The target is an ANTAR domain-containing protein from Mycobacteriaceae. The site is a mostly helical surface where hydrophobic side chains lie among charged ones, and the design facing it is an 87-residue helical minibinder.

Target sequence: MGALKNCSADRDETIAISPNEIANDKAVDAAIADFTRHRSQIEQAKGVLMAVYGISAEHAFDIMVWRSQETNTKLRKLVGQIIEDFTSQLNIPAGVRARADHLLLTAHERVSS

Starting binder: DPYPNLSPEQRAELRRHMRKTADALEAALAAGVSPDAEQAKDNFYIEAQYLYQFLDKNNIKMSDKMRRAIESMIVQISEAEKAVEAQ

In silico complex, binder last:
């Protein structure tokens, strides 16, 4: 099984298997930054879906995974498209927008102690 | 044991999330440069996201050992992606 490579107990095998990964700090930093950027996009899309549908963050992510798998579309690409579509094409009625403005402008009054 | 304050249920769930993330890495590496490689890499992102959600929900700080294990997986996925792009 591949379990010997992926967690923390077998340092010697990790070193023997992946010496280039140990020696290249710039490649490590770039890979982590790219991973972090994609995670940030996922969180943005979650926030959009939470606000529009009134669902939990966990539900929002489950929906995106479901759509990704049902349409055979990479999650990382689907997330970007959802953000673009919802921020540029969703026409929010003026009454809803006014309510959103009020919620935003008074949120500091509801910050818990 | 880096997580002495977790309940047995939380420990089992943490272990499950780590295993699923590692299995997704293994699948991505096994796919090589095939058309399945992109979906397998995407599955790694999915499982890693579920792991982070579990940690956040339970207020679990990622240990240095776990962080390094996950970063090693991220690097391996990145190298696999570069190999596909070079083809």

The site includes the target's hydrophobic V28, I32, F35, I42, F61, V65 and L75, along with basic R39, K46, K74 and R76 and acidic E43, E58 and D62. The binder met it with its second and third helices. All structures and binding outcomes here came from computer models of the interface, so they are predictions rather than measurements.

## Mutant 1: position 81

The first mutation was E to L at position 81, a residue in the binder's third helix that had no lasting contact with the target. Predicted binding was essentially unchanged. The leucine made no contact either, and the starting binder remained the best design so far.

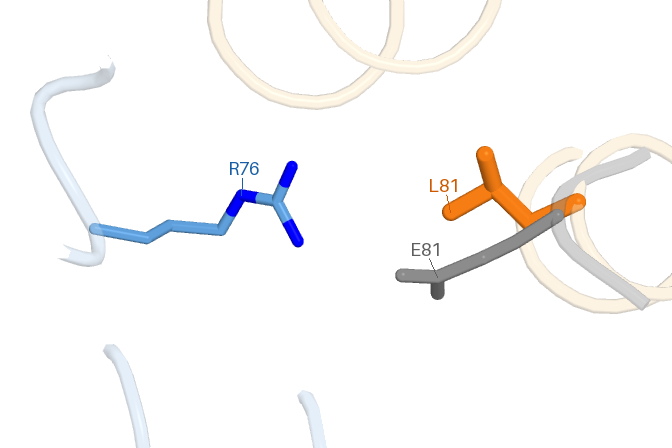
E to L at position 81 with the target's R76; in the close-ups, the old side chain is gray, the new one orange and target residues blue. Here and below, any dashes link polar atoms that lie close in one sampled model; the description keeps to bonds found in a majority of the models.

## Mutant 2: position 74

The binder's I74, also in the third helix, rested against the target's A31 and F35. With I to F at position 74, predicted affinity decreased sharply. The ring reached the target's I32 as well, but the binder moved and its F44 lost touch with the target's F35. The space was probably too tight for an aromatic ring.

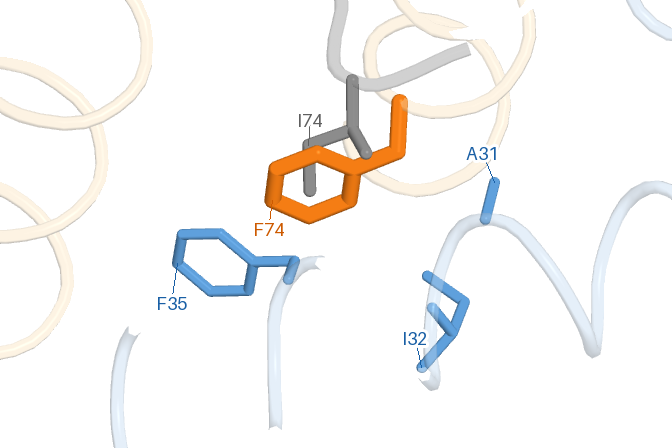
I to F at position 74, with the target's A31, I32 and F35.

## Mutant 3: position 52

Y to E at position 52 replaced a second-helix tyrosine that lay against the target's F35 and R39. This mutant underperformed in silico. The binder repositioned, and the glutamate only grazed R39. Although the charges were complementary, no salt bridge formed to make up for the ring's lost packing.

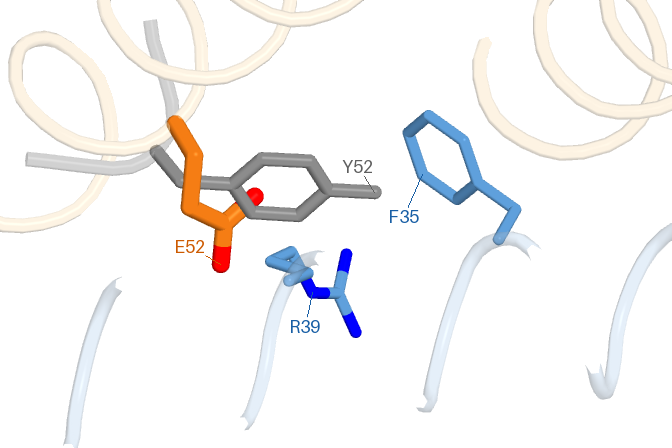
Y to E at position 52, with the target's F35 and R39.

## Mutant 4: position 73

Next came M to L at position 73, where the third-helix methionine did not engage the target. Predicted binding was reduced. The leucine brushed the target's L4, and the binder settled differently, gaining a salt bridge from its E26 to the target's K5 while its F44 left the target's F35. These mixed changes offer no clear explanation.

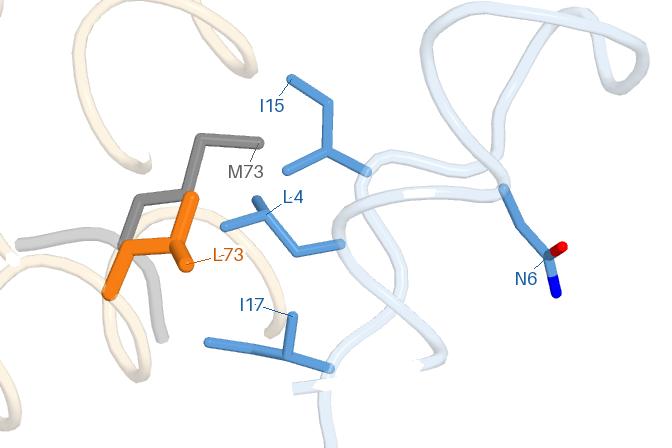
M to L at position 73, with the target's L4, N6, I15 and I17.

## Mutant 5: position 50

In the second helix, the binder's Y50 covered the target's F61 and V65 and hydrogen-bonded to its D62. The mutation Y to E at position 50 was computed to be unfavorable. Glutamate still touched F61 but lost V65 and the hydrogen bond. It also put a negative charge beside D62, which likely added repulsion.

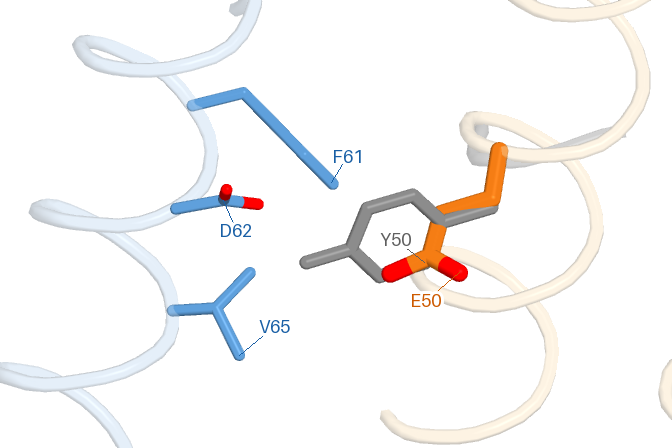
Y to E at position 50, with the target's F61, D62 and V65.

## Mutant 6: position 52

Y to L at position 52 put an aliphatic side chain where tyrosine had met the target's F35 and R39. Predicted affinity decreased. Leucine held on to R39 only, and as the binder shifted, its I46 separated from the target's F61. Both replacements at position 52 had lost F35, suggesting that the ring's reach mattered.

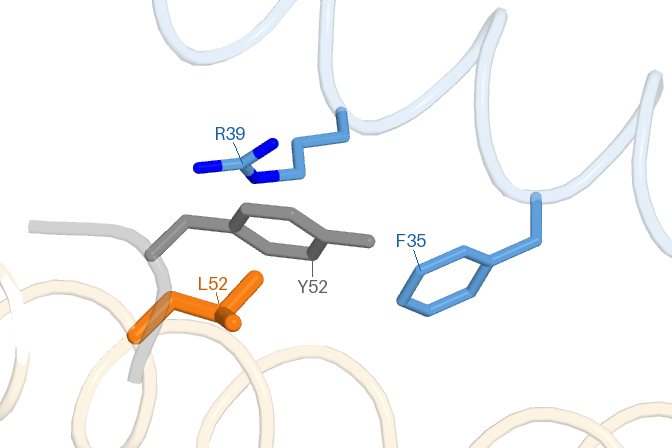
Y to L at position 52, with the target's F35 and R39.

## Mutant 7: position 81

With E to W at position 81, a large ring replaced the glutamate that had stayed clear of the target. The result underperformed in silico. Tryptophan leaned against the target's R76, while the binder's K41 lost contact with that arginine. Since leucine had been tolerated, the extra bulk may have disturbed this edge of the interface.

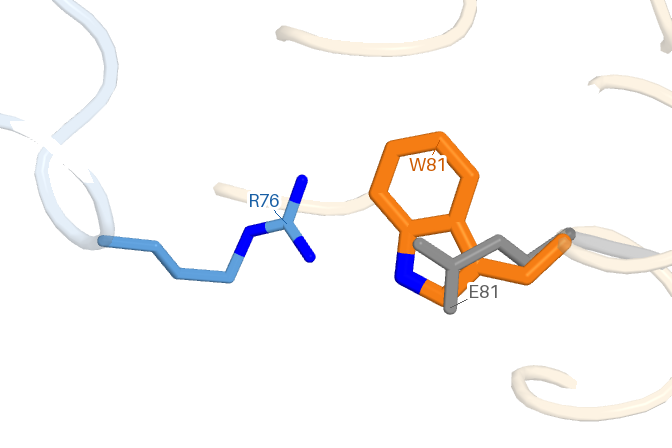
E to W at position 81, with the target's R76.

## Mutant 8: position 72

The binder's S72, in the third helix, had no regular partner on the target. After S to K at position 72, predicted binding was about the same. The lysine found no partner either, although the binder moved and its K41 drew away from the target's R76.

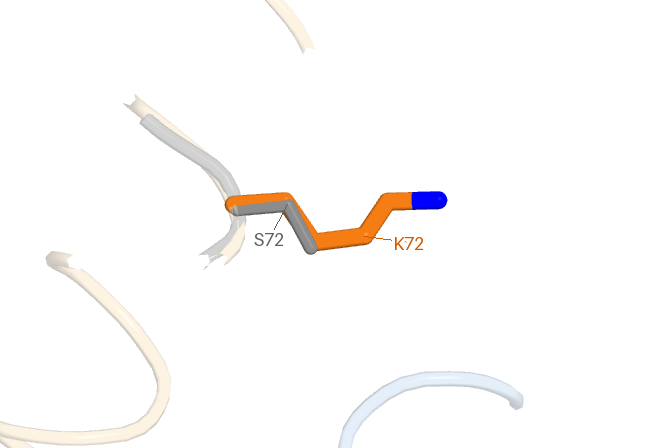
S to K at position 72, with the old binder overlaid on the new pose and no target residue near enough to draw.

## Mutant 9: position 45

Y to F at position 45 removed the hydroxyl from a second-helix ring that touched the target's F35, H38 and R76. The mutation was computed to be neutral. Phenylalanine kept the same neighbors despite a shift in the binder's position, so the hydroxyl appeared dispensable.

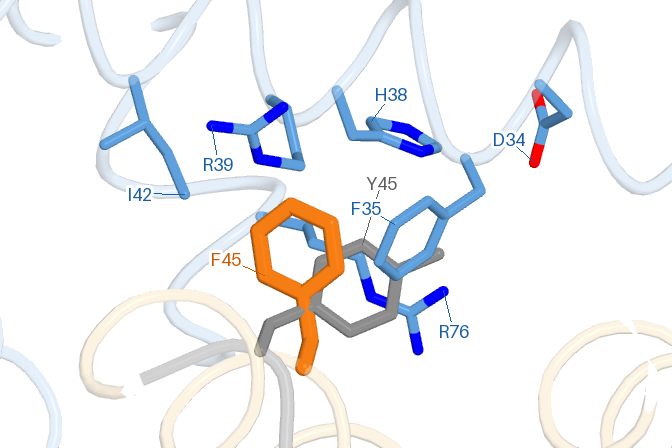
Y to F at position 45, with the target's D34, F35, H38, R39, I42 and R76.

## Mutant 10: position 74

I to E at position 74 placed a charge where isoleucine had nestled against the target's A31 and F35. Predicted binding was greatly reduced. Glutamate kept only F35, and a carboxylate was probably costly in such nonpolar surroundings. Together with the phenylalanine mutant, this pointed to a need for a hydrophobic side chain of moderate size.

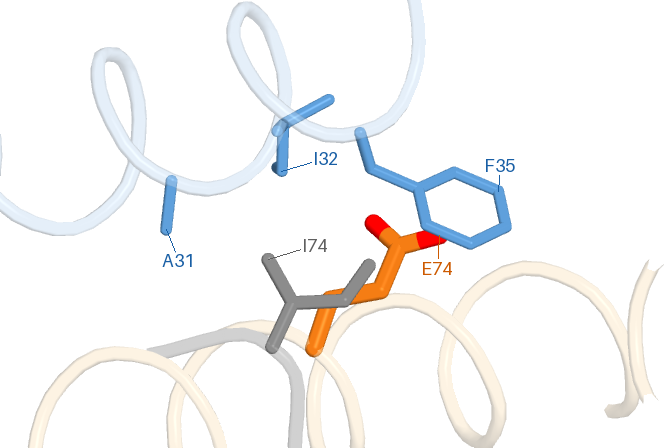
I to E at position 74, with the target's A31, I32 and F35.

## Mutant 11: position 49

The binder's Q49, in the second helix, touched the target's I42 and F61 and hydrogen-bonded to its E43. With Q to F at position 49, predicted affinity increased, and this became the best design so far.

The hydrogen bond was gone, but the ring kept I42 and F61 and added the target's F35, H38, R39, L75 and R76. It probably filled a largely hydrophobic hollow that glutamine had only partly occupied. The binder also shifted: its D56 formed a salt bridge with the target's R39, albeit near the acidic E43, and its K41 moved away from the target's similarly charged R76.

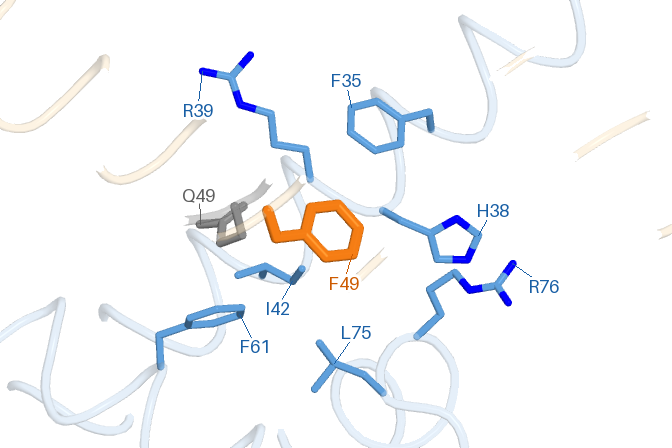
Q to F at position 49, with the target's F35, H38, R39, I42, F61, L75 and R76.

## Mutant 12: position 15

On the design carrying F49, R to E at position 15 reversed the charge of a first-helix residue that made no sustained target contact. Predicted affinity held level. The glutamate also stayed out of the interface, and the mutation was not kept.

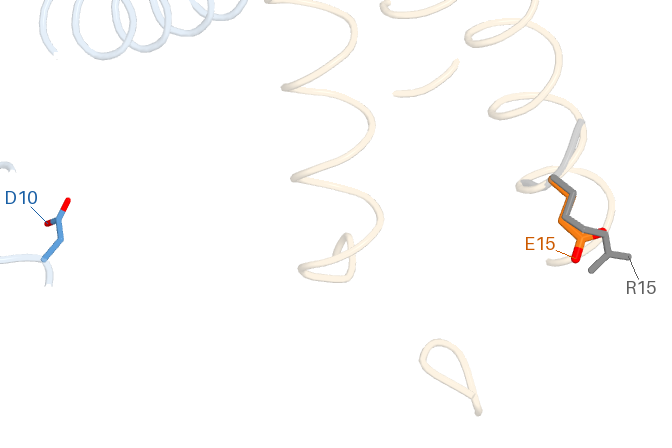
R to E at position 15, with the target's D10.

## Mutant 13: position 66

The binder's M66, in the third helix, likewise lacked a consistent target contact. M to D at position 66 improved predicted binding, making the mutant with F49 and D66 the best design so far. Aspartate made no direct contact, so the interface did not explain the gain. One possibility is helix stabilization, since aspartate is often favorable near a helix's N-terminal end.

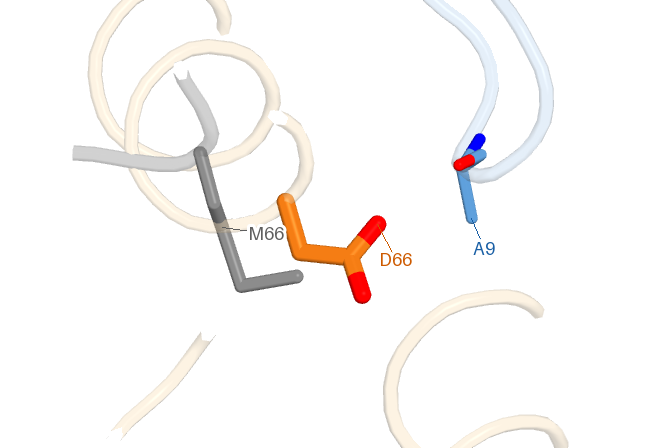
M to D at position 66, with the target's A9.

## Mutant 14: position 73

M to W at position 73 enlarged a side chain that still had no hold on the target. Predicted binding was unchanged, and the methionine stayed. Tryptophan formed no lasting contact either. Its tolerance here, though on a different background, argued against simple crowding as the cause of the earlier leucine result.

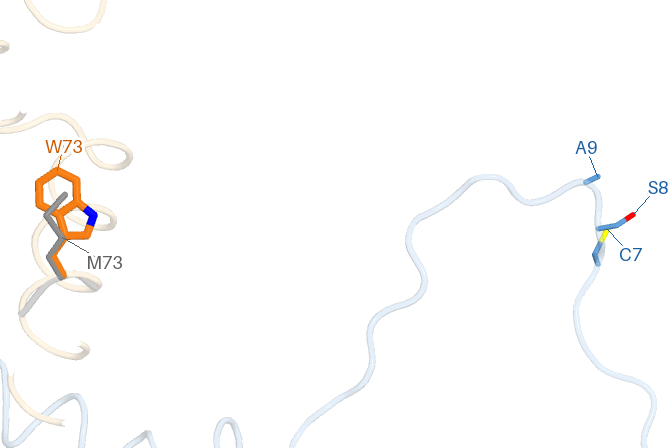
M to W at position 73, with the target's C7, S8 and A9.

## Mutant 15: position 38

The binder's E38, in the second helix, formed a salt bridge with the target's K74. E to D at position 38 made no real difference to predicted affinity and was not carried forward. The shorter aspartate lost the bridge, which suggests that this ion pair contributed little.

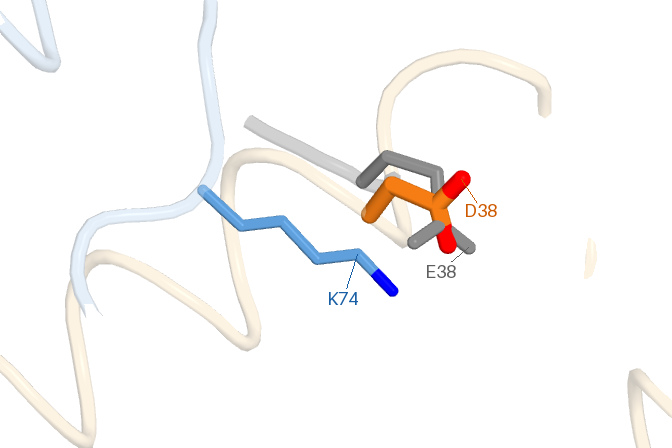
E to D at position 38, with the target's K74.

## Mutant 16: position 53

Farther along the second helix, the binder's Q53 hydrogen-bonded to the target's K46 and lay against its E58 and F61. Q to K at position 53 was computed to be unfavorable. Lysine kept only F61, and the binder's K57 also lost the target's E58. Unlike glutamine, lysine cannot accept a hydrogen bond from K46, which may explain the decline.

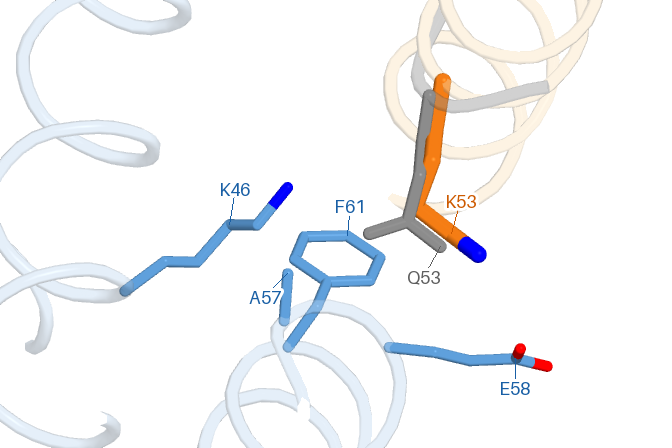
Q to K at position 53, with the target's K46, A57, E58 and F61.

## Mutant 17: position 48

A to P at position 48 altered a small second-helix residue that sat against the target's F35. Predicted affinity decreased steeply. Proline still touched F35, but the binder shifted and its neighboring F49 lost the target's F35, H38 and L75. Proline lacks the backbone NH needed for helical hydrogen bonding, so it probably distorted the helix and unseated that ring.

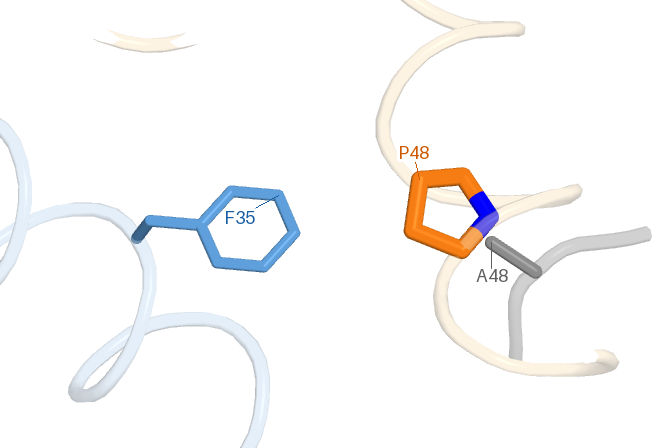
A to P at position 48, with the target's F35.

## Mutant 18: position 53

Q to E at position 53 charged the residue that had bonded to the target's K46 and touched its E58 and F61. The mutant underperformed in silico. Glutamate made a salt bridge with K46 and kept F61, but lost E58 and sat near the target's negative E43. With both charges disfavored, this mixed patch seemed to suit a neutral polar side chain.

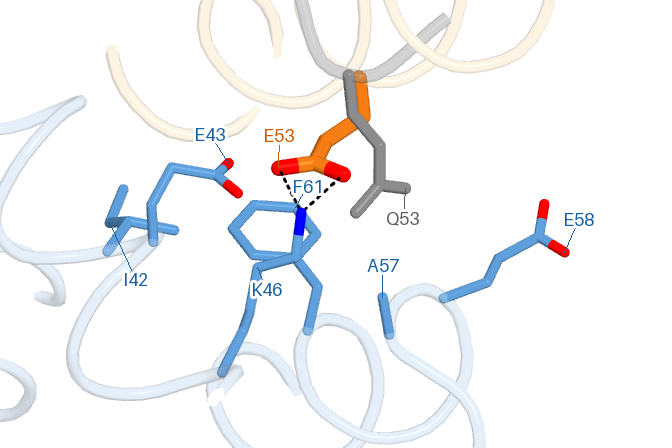
Q to E at position 53, with the target's I42, E43, K46, A57, E58 and F61.

## What this target wants

The best design overall carried Q to F at position 49 and M to D at position 66. Its predicted binding was greatly improved over the start, and its interface was modeled with confidence.

Final binder: DPYPNLSPEQRAELRRHMRKTADALEAALAAGVSPDAEQAKDNFYIEAFYLYQFLDKNNIKMSDKDRRAIESMIVQISEAEKAVEAQ

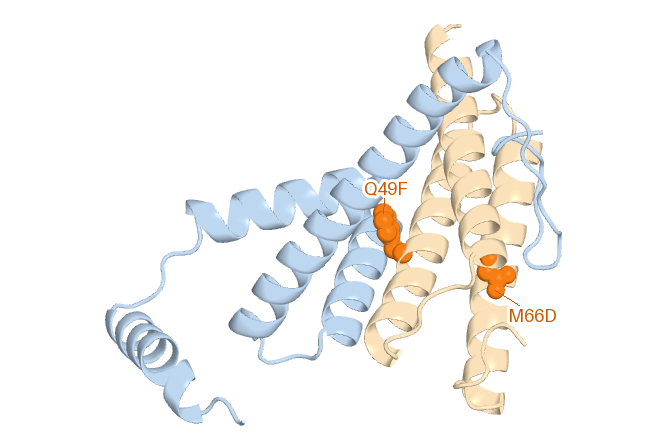
The final complex, with the target pale blue, the binder pale orange and the side chains that differ from the start as orange spheres.

The predictions favor an intact second helix that presents aromatic rings to the target's surface around F35, I42, F61 and L75. On the binder, that means phenylalanine at 49, tyrosine or phenylalanine at 45, tyrosine at 50 to cover the target's F61 and V65 and bond to its D62, and tyrosine at 52 to span its F35 and R39. Binder position 74 favors a medium-sized hydrophobic residue such as isoleucine, and 53 a neutral hydrogen-bonding one such as glutamine. Aspartate at 66 is favored for reasons the contacts leave open.

The models argue against proline at binder position 48, phenylalanine or glutamate at 74, and either charge at 53. They also disfavor glutamate at 50 or 52, leucine at 52 or 73, and tryptophan at 81, where the retained glutamate paired with the target's R76 in the final model. Overall, they favor well-fitted hydrophobic packing over extra salt bridges.